Target: an HxlR family transcriptional regulator from Actinomycetes.

Target sequence: MGQLKDAQAGTDSEARCQIVRSLDIVGEKWSLLIVRDALRGNTRFSEFRDSLGAPSDILATRLAKLVEAGVLEKRAYREPGSRERSSYHLTESGQGLALVIGALVQWGDEFHPYSGGASSRMVDAHDREPVELAFVTASGEALGPDEVSFVPGPAARVTW

Starting minibinder sequence: MSAEEIKEMVKKLIEDVEKELVAGAVSEEQREQIEKDARIFFGVLDALYEEDDIELAEKIVTRELKEYYKEIKALQ

All structures and effects on binding described here come from computational prediction, and none was measured in a laboratory.

## Step 1: V44L

Val44, in the binder's second helix, rests against the target's Ala60 and Thr61. What does the swap V44L mean for binding?

Prediction: Greatly reduced binding. The binder can no longer be placed on the target with confidence. Leucine is also hydrophobic but reaches further, so it probably lacks room against the target helix. The starting design remains the incumbent, the best so far and the basis for the next step.

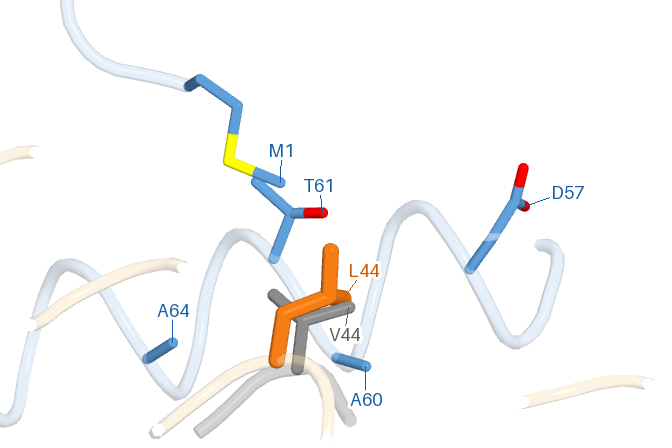
V44L is shown with the old side chain in gray, the new one in orange, and target residues including Ala60 and Thr61 in blue. Only one of the repeated predictions is pictured each time, with dashes for its possible hydrogen bonds; the text follows the consensus of the predictions, so the two can differ.

## Step 2: L48Y

One helical turn along, the binder's Leu48 lies against target Ser56, Asp57 and Ala60. With L48Y, does the binder hold on any differently?

Prediction: Yes, it loses much of its hold. No reliable bound arrangement emerges, perhaps because the rigid tyrosine ring is too bulky for the space leucine fills.

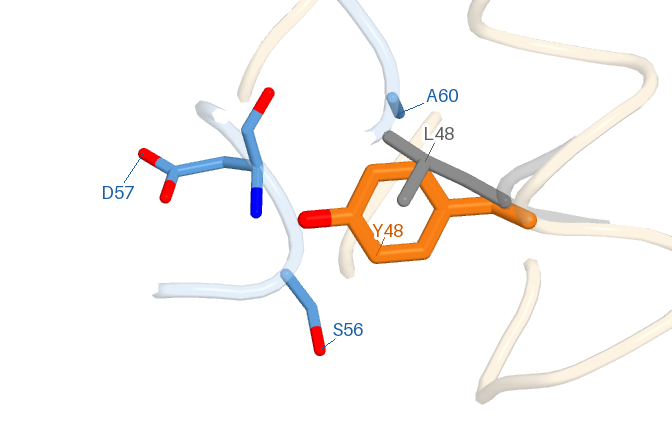
L48Y is shown with target Ser56, Asp57 and Ala60.

## Step 3: E50F

Glu50, in the binder's second helix, touches target Arg85, makes a backbone hydrogen bond to it, and hydrogen-bonds to the side chain and backbone of target Ser86. Is it true that E50F would impair recognition?

Prediction: True, recognition would be impaired. Phenylalanine keeps the Arg85 contacts and also meets target Glu84, but the bonds to Ser86 disappear. The added packing apparently cannot replace polar bonding to this strand.

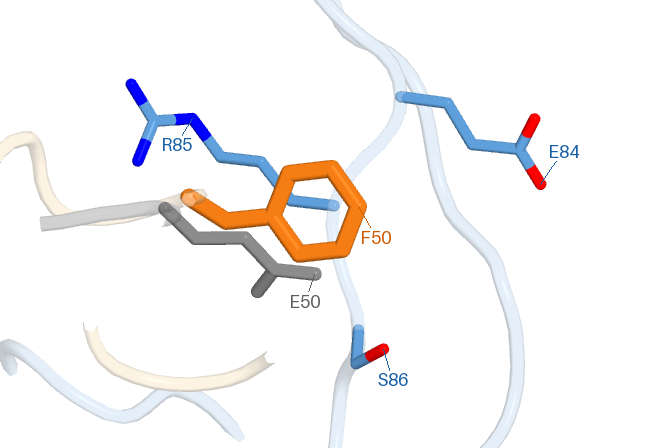
E50F is shown beside target Glu84, Arg85 and Ser86.

## Step 4: E51L

The binder's Glu51, at the end of the second helix, leans on target Phe45 and forms salt bridges with target Arg49 and Arg85. In brief, what is the effect of E51L?

Prediction: Strongly negative. Leucine still reaches Phe45 but has no charge to pair with the arginines, which suggests that the salt bridges supply much of this position's value.

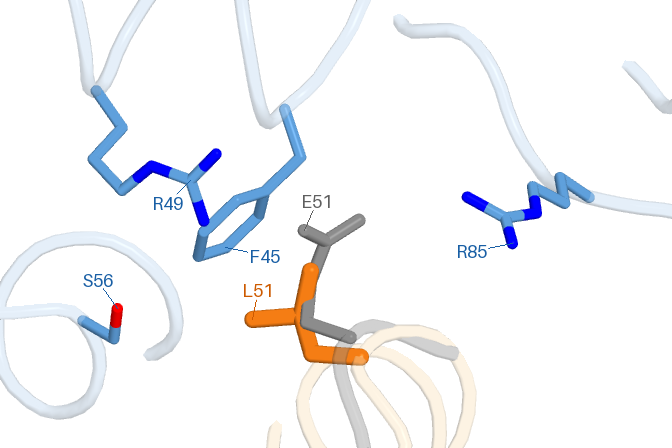
E51L is shown with target Phe45, Arg49 and Arg85.

## Step 5: A47S/E51N/E71Y

Binder Ala47 and Glu51 both touch target Phe45, and Glu51 pairs with the target arginines. Glu71, in the binder's third helix, only grazes target Gly2. Does A47S/E51N/E71Y make a weaker binder?

Prediction: Yes, a weaker binder. Ser47 touches target Phe45 and Ala60 and hydrogen-bonds to target Tyr88, Asn51 keeps only Phe45, and Tyr71 finds no lasting partner. Binder Asp53 gains a hydrogen bond to target Ser56, while binder Phe41 leaves target Met1. The missing salt bridges are a plausible cause, though the swaps cannot be judged separately.

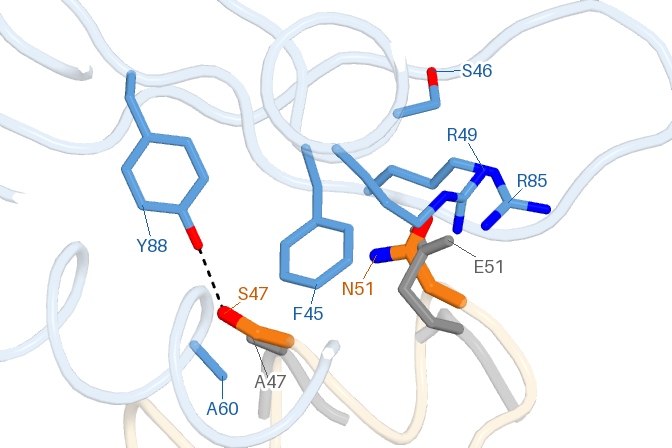
A47S/E51N is shown with target Phe45, Arg49, Arg85 and Tyr88.

## Step 6: A47V

Ala47, in the binder's second helix, sets its methyl group against target Phe45. Is A47V likely to harm binding?

Prediction: Yes, likely harmful. Valine touches target Ala60 as well as Phe45, while binder Glu64 loses target Met1. A branched side chain may crowd this spot, so an added contact need not mean a better fit.

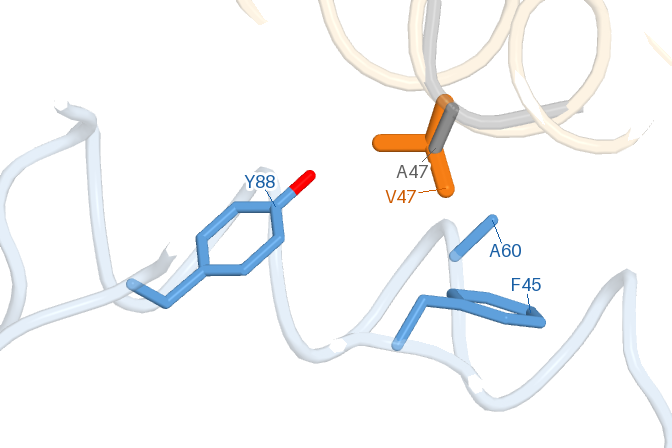
A47V is shown among target Phe45, Ala60 and Tyr88.

## Step 7: F42L

Phe42, in the binder's second helix, has no consistent contact with the target. What is the consequence of F42L for binding?

Prediction: Enhanced binding. Leucine has no consistent target contact either, so the contacts do not explain the gain. F42L is carried forward in the new incumbent.

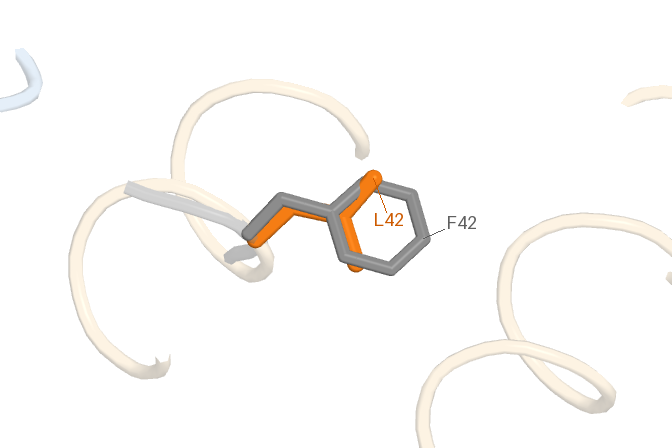
F42L is shown with no target residue near enough to draw.

## Step 8: E51M

The incumbent's Glu51 still touches target Phe45 and pairs with target Arg49 and Arg85. If we swap in E51M, does the binder's hold change?

Prediction: Yes, it holds far less well. Methionine trades those partners for target Ser56. Binder Ile40 also loses target Met1, and binder Leu48 loses target Asp57. As with leucine at position 51, the likely problem is the absent negative charge.

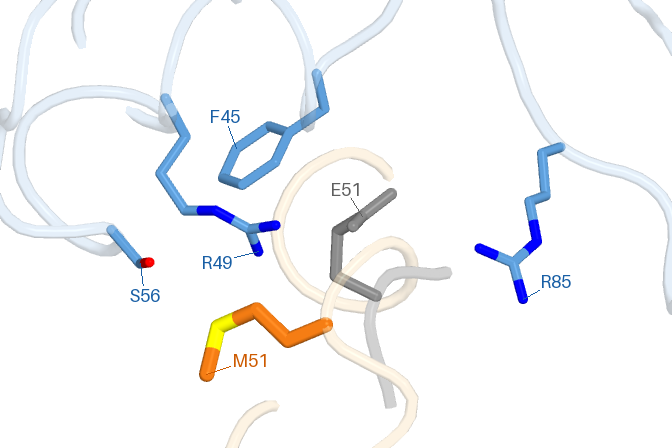
E51M is shown with target Phe45, Arg49, Ser56 and Arg85.

## Step 9: L48N

Binder Leu48 sits against Ser56, Asp57 and Ala60 on a target helix. Is it true that L48N would impair recognition?

Prediction: True, and severely. The binder's placement becomes uncertain. Asparagine is close to leucine in size but polar, which suggests that this patch needs nonpolar packing despite its serine and aspartate.

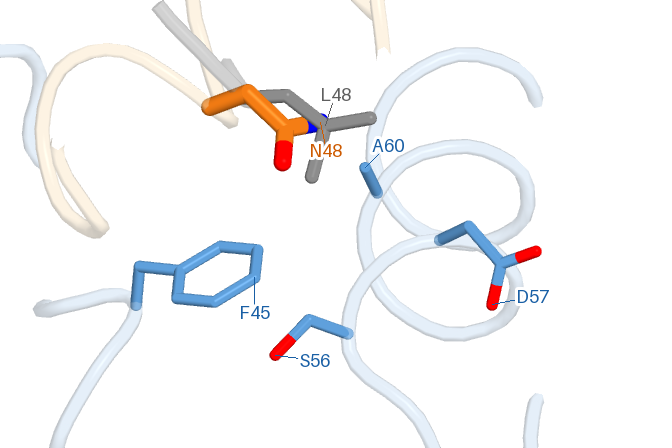
L48N is shown near target Phe45, Ser56, Asp57 and Ala60.

## Step 10: E50D/E51L/L75E

Binder Glu50 bonds to target Arg85 and Ser86, and binder Glu51 engages target Phe45, Arg49 and Arg85. Leu75, near the binder's C-terminus, touches target Leu4 and Gln8. Briefly, what is the effect of E50D/E51L/L75E?

Prediction: Strongly negative. The binder shifts, with Asp50 touching Phe45 and Arg85, Leu51 touching only Phe45, and Glu75 disengaged. Binder Asp46 gains a salt bridge to target Lys74, but further contacts with the target's N-terminal region go. E51L was very damaging alone and may account for much of this, and the shorter aspartate also misses Glu50's hydrogen bonds.

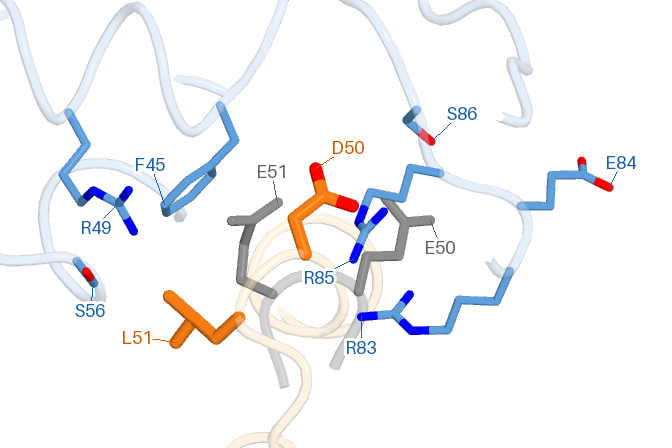
E50D/E51L is shown with target Phe45, Arg49, Arg85 and Ser86.

## Step 11: L48S

The incumbent's Leu48 covers target Ser56, Asp57 and Ala60. Might L48S make this a weaker binder?

Prediction: Yes, a far weaker binder. Serine makes no stable contact with the target and is probably too small and polar to fill the space. With tyrosine and asparagine also faring badly, both leucine's shape and its hydrophobicity seem to matter.

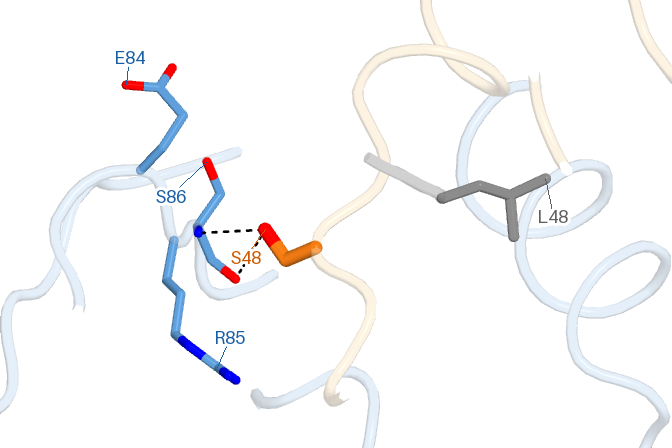
L48S is shown with the old binder overlaid on the new pose, alongside target Glu84, Arg85 and Ser86.

## Step 12: K36S

Lys36, in the binder's second helix, lies against target Glu68. Is K36S likely to be harmful?

Prediction: No, likely neutral. Serine still touches Glu68 and adds a hydrogen bond to it, while binder Gln33 loses target Ala7. A short polar side chain seems to serve about as well as lysine here. The swap is not kept.

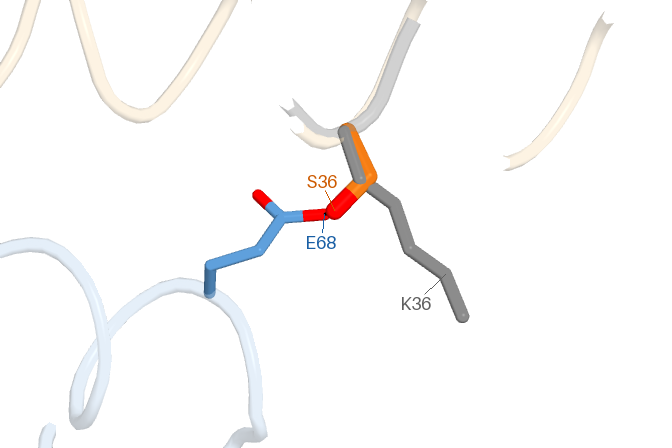
K36S is shown next to target Glu68.

## Step 13: L75S

Leu75, in the binder's third helix, contacts target Leu4 and Gln8. How would you sum up the consequence of L75S?

Prediction: Essentially unaltered binding. Serine lets go of the target, and binder Gln33, Ile34 and Ile40 lose target Ala7, Leu4 and Met1, respectively. The target's N-terminal region therefore appears to contribute little. The incumbent stays.

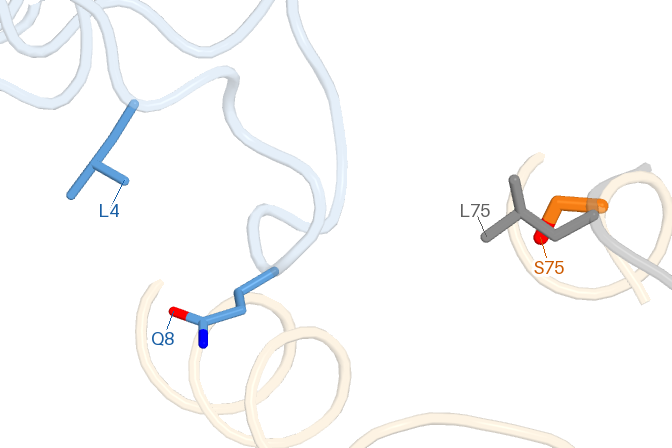
L75S is shown with target Leu4 and Gln8.

## Step 14: A47M/E50I/E71K

Binder Ala47 touches target Phe45, binder Glu50 bonds to target Arg85 and Ser86, and binder Glu71 just brushes target Leu4. With A47M/E50I/E71K, does the binder hold on differently?

Prediction: Yes, it loses much of its hold. The modelled complex is too uncertain for contacts to be read. Crowding at position 47 and lost hydrogen bonds at position 50 would fit earlier steps, but no one swap can be blamed.

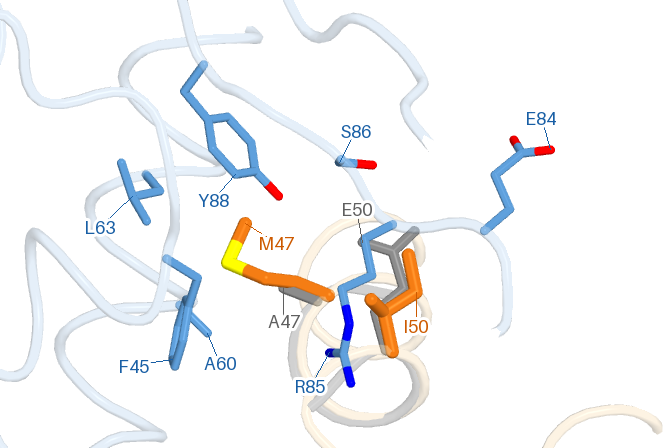
A47M/E50I is shown with target Phe45, Ala60, Arg85 and Ser86.

## Step 15: Q33E/I60R/E64M

Gln33, in the binder's second helix, meets target Gln3, Leu4 and Ala7. In its third helix, Ile60 and Glu64 only skim target Asp57 and Met1, respectively. Is it true that Q33E/I60R/E64M would impair recognition?

Prediction: Not true; recognition stays about steady. Arg60 and binder Leu56 settle against Asp57, and Met64 grazes target Thr61. Glu33 disengages, and binder Ile34, Ile40 and Phe41 lose contacts near the target's N-terminus. Gains and losses may cancel, or each may be minor. These swaps are not kept.

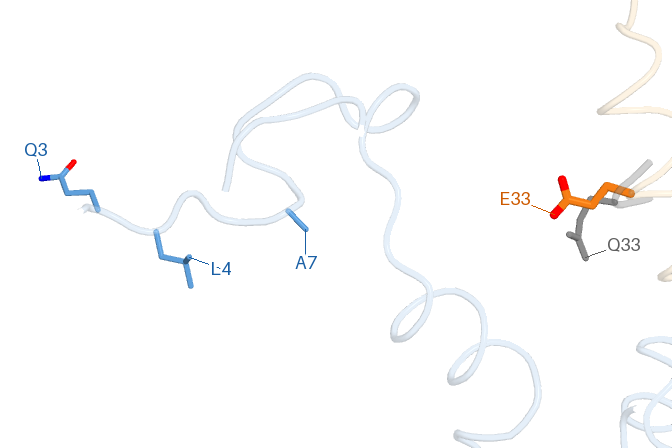
Q33E is shown with target Gln3, Leu4 and Ala7.

## Step 16: E29I

Glu29, early in the binder's second helix, touches target Thr11. What is the effect of E29I?

Prediction: Neutral. Isoleucine touches target Ala7 instead, and binder Glu50 gains a backbone hydrogen bond to target Arg83. Rearranging contacts with the target's N-terminal region again seems to matter little, and the incumbent stands.

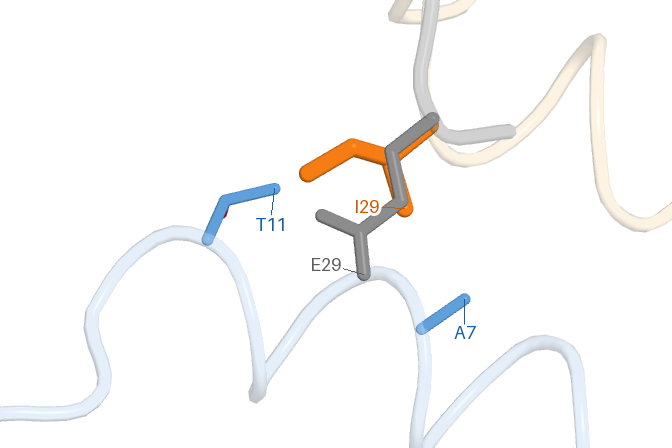
E29I is shown with target Ala7 and Thr11.

## Step 17: I60F

Ile60, in the binder's third helix, makes only glancing contact with target Asp57. Is I60F likely to harm binding?

Prediction: No, likely beneficial. Phenylalanine and binder Leu56 both rest against Asp57, and binder Glu50 gains a backbone hydrogen bond to target Arg83. The ring may fill a gap that isoleucine leaves open. Similar contacts appear without benefit in steps 15 and 16, so how well the ring fits may matter more than contact alone. I60F joins F42L in the incumbent.

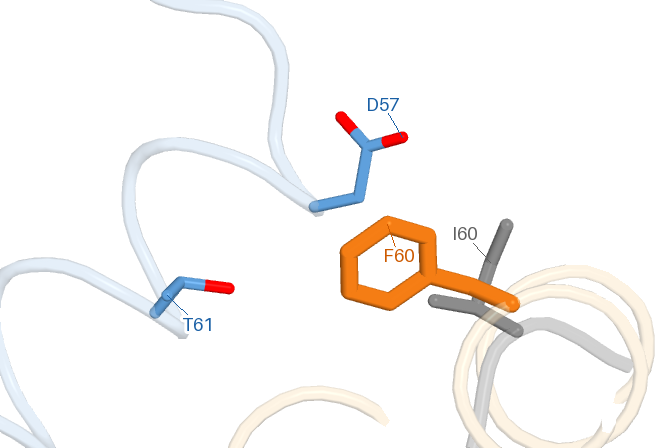
I60F is shown beside target Asp57 and Thr61.

## Step 18: V22I/S27N/F41N

Val22, in the binder's first helix, and Ser27, in the following loop, have no regular target partners. Phe41, in its second helix, touches target Met1. Does V22I/S27N/F41N make a weaker binder?

Prediction: Not weaker; stronger, in fact. None of the new residues keeps in contact with the target. Binder Tyr49 now lies against target Arg83, while binder Glu50 loses its backbone bond to that residue, and binder Ile34 and Ile40 leave target Leu4 and Met1. The binder may sit a little differently, but the gain cannot be assigned to one swap. All three are kept.

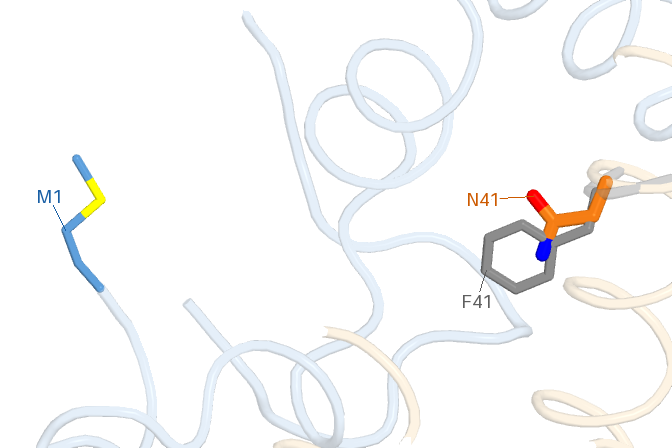
F41N is shown with target Met1.

## What does this target want from a binder?

The best design overall carries V22I/S27N/F41N/F42L/I60F. It is predicted to bind far better than the start, and its interface is modelled with confidence.

Final sequence: MSAEEIKEMVKKLIEDVEKELIAGAVNEEQREQIEKDARINLGVLDALYEEDDIELAEKFVTRELKEYYKEIKALQ

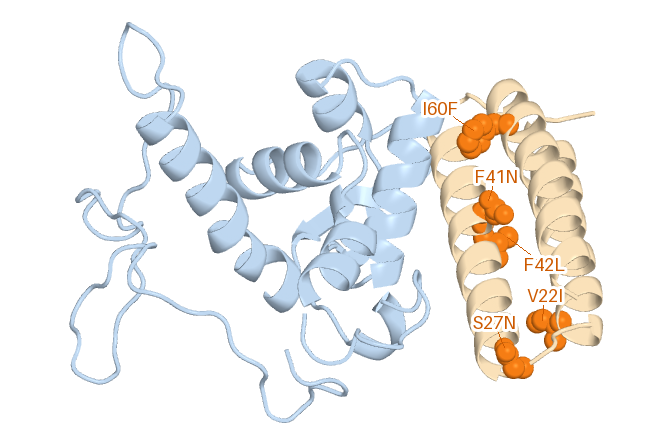
The final complex is shown with the target in pale blue, the binder in pale orange, and side chains that differ from the start as orange spheres.

The predictions favor a closely fitted nonpolar core on the binder's second helix: compact Val44 against target Ala60 and Thr61, small Ala47 against target Phe45, and Leu48 against target Ser56, Asp57 and Ala60. Beside this core they favor glutamates, with binder Glu50 hydrogen-bonding to target Arg85 and Ser86, and binder Glu51 pairing with target Arg49 and Arg85. In the final model, binder Asp52 also forms salt bridges with target Arg83 and Arg85, as binder Arg39 does with target Glu68, though neither position is tested by a swap.

The predicted gains lie outside that core, in phenylalanine at binder position 60, leucine at 42, and the combination V22I/S27N/F41N. Contacts with the target's N-terminal region look dispensable. The predictions argue against enlarging binder positions 44 or 47, putting a polar or bulky aromatic residue at 48, giving up the hydrogen bonds at 50, or removing the negative charge at 51.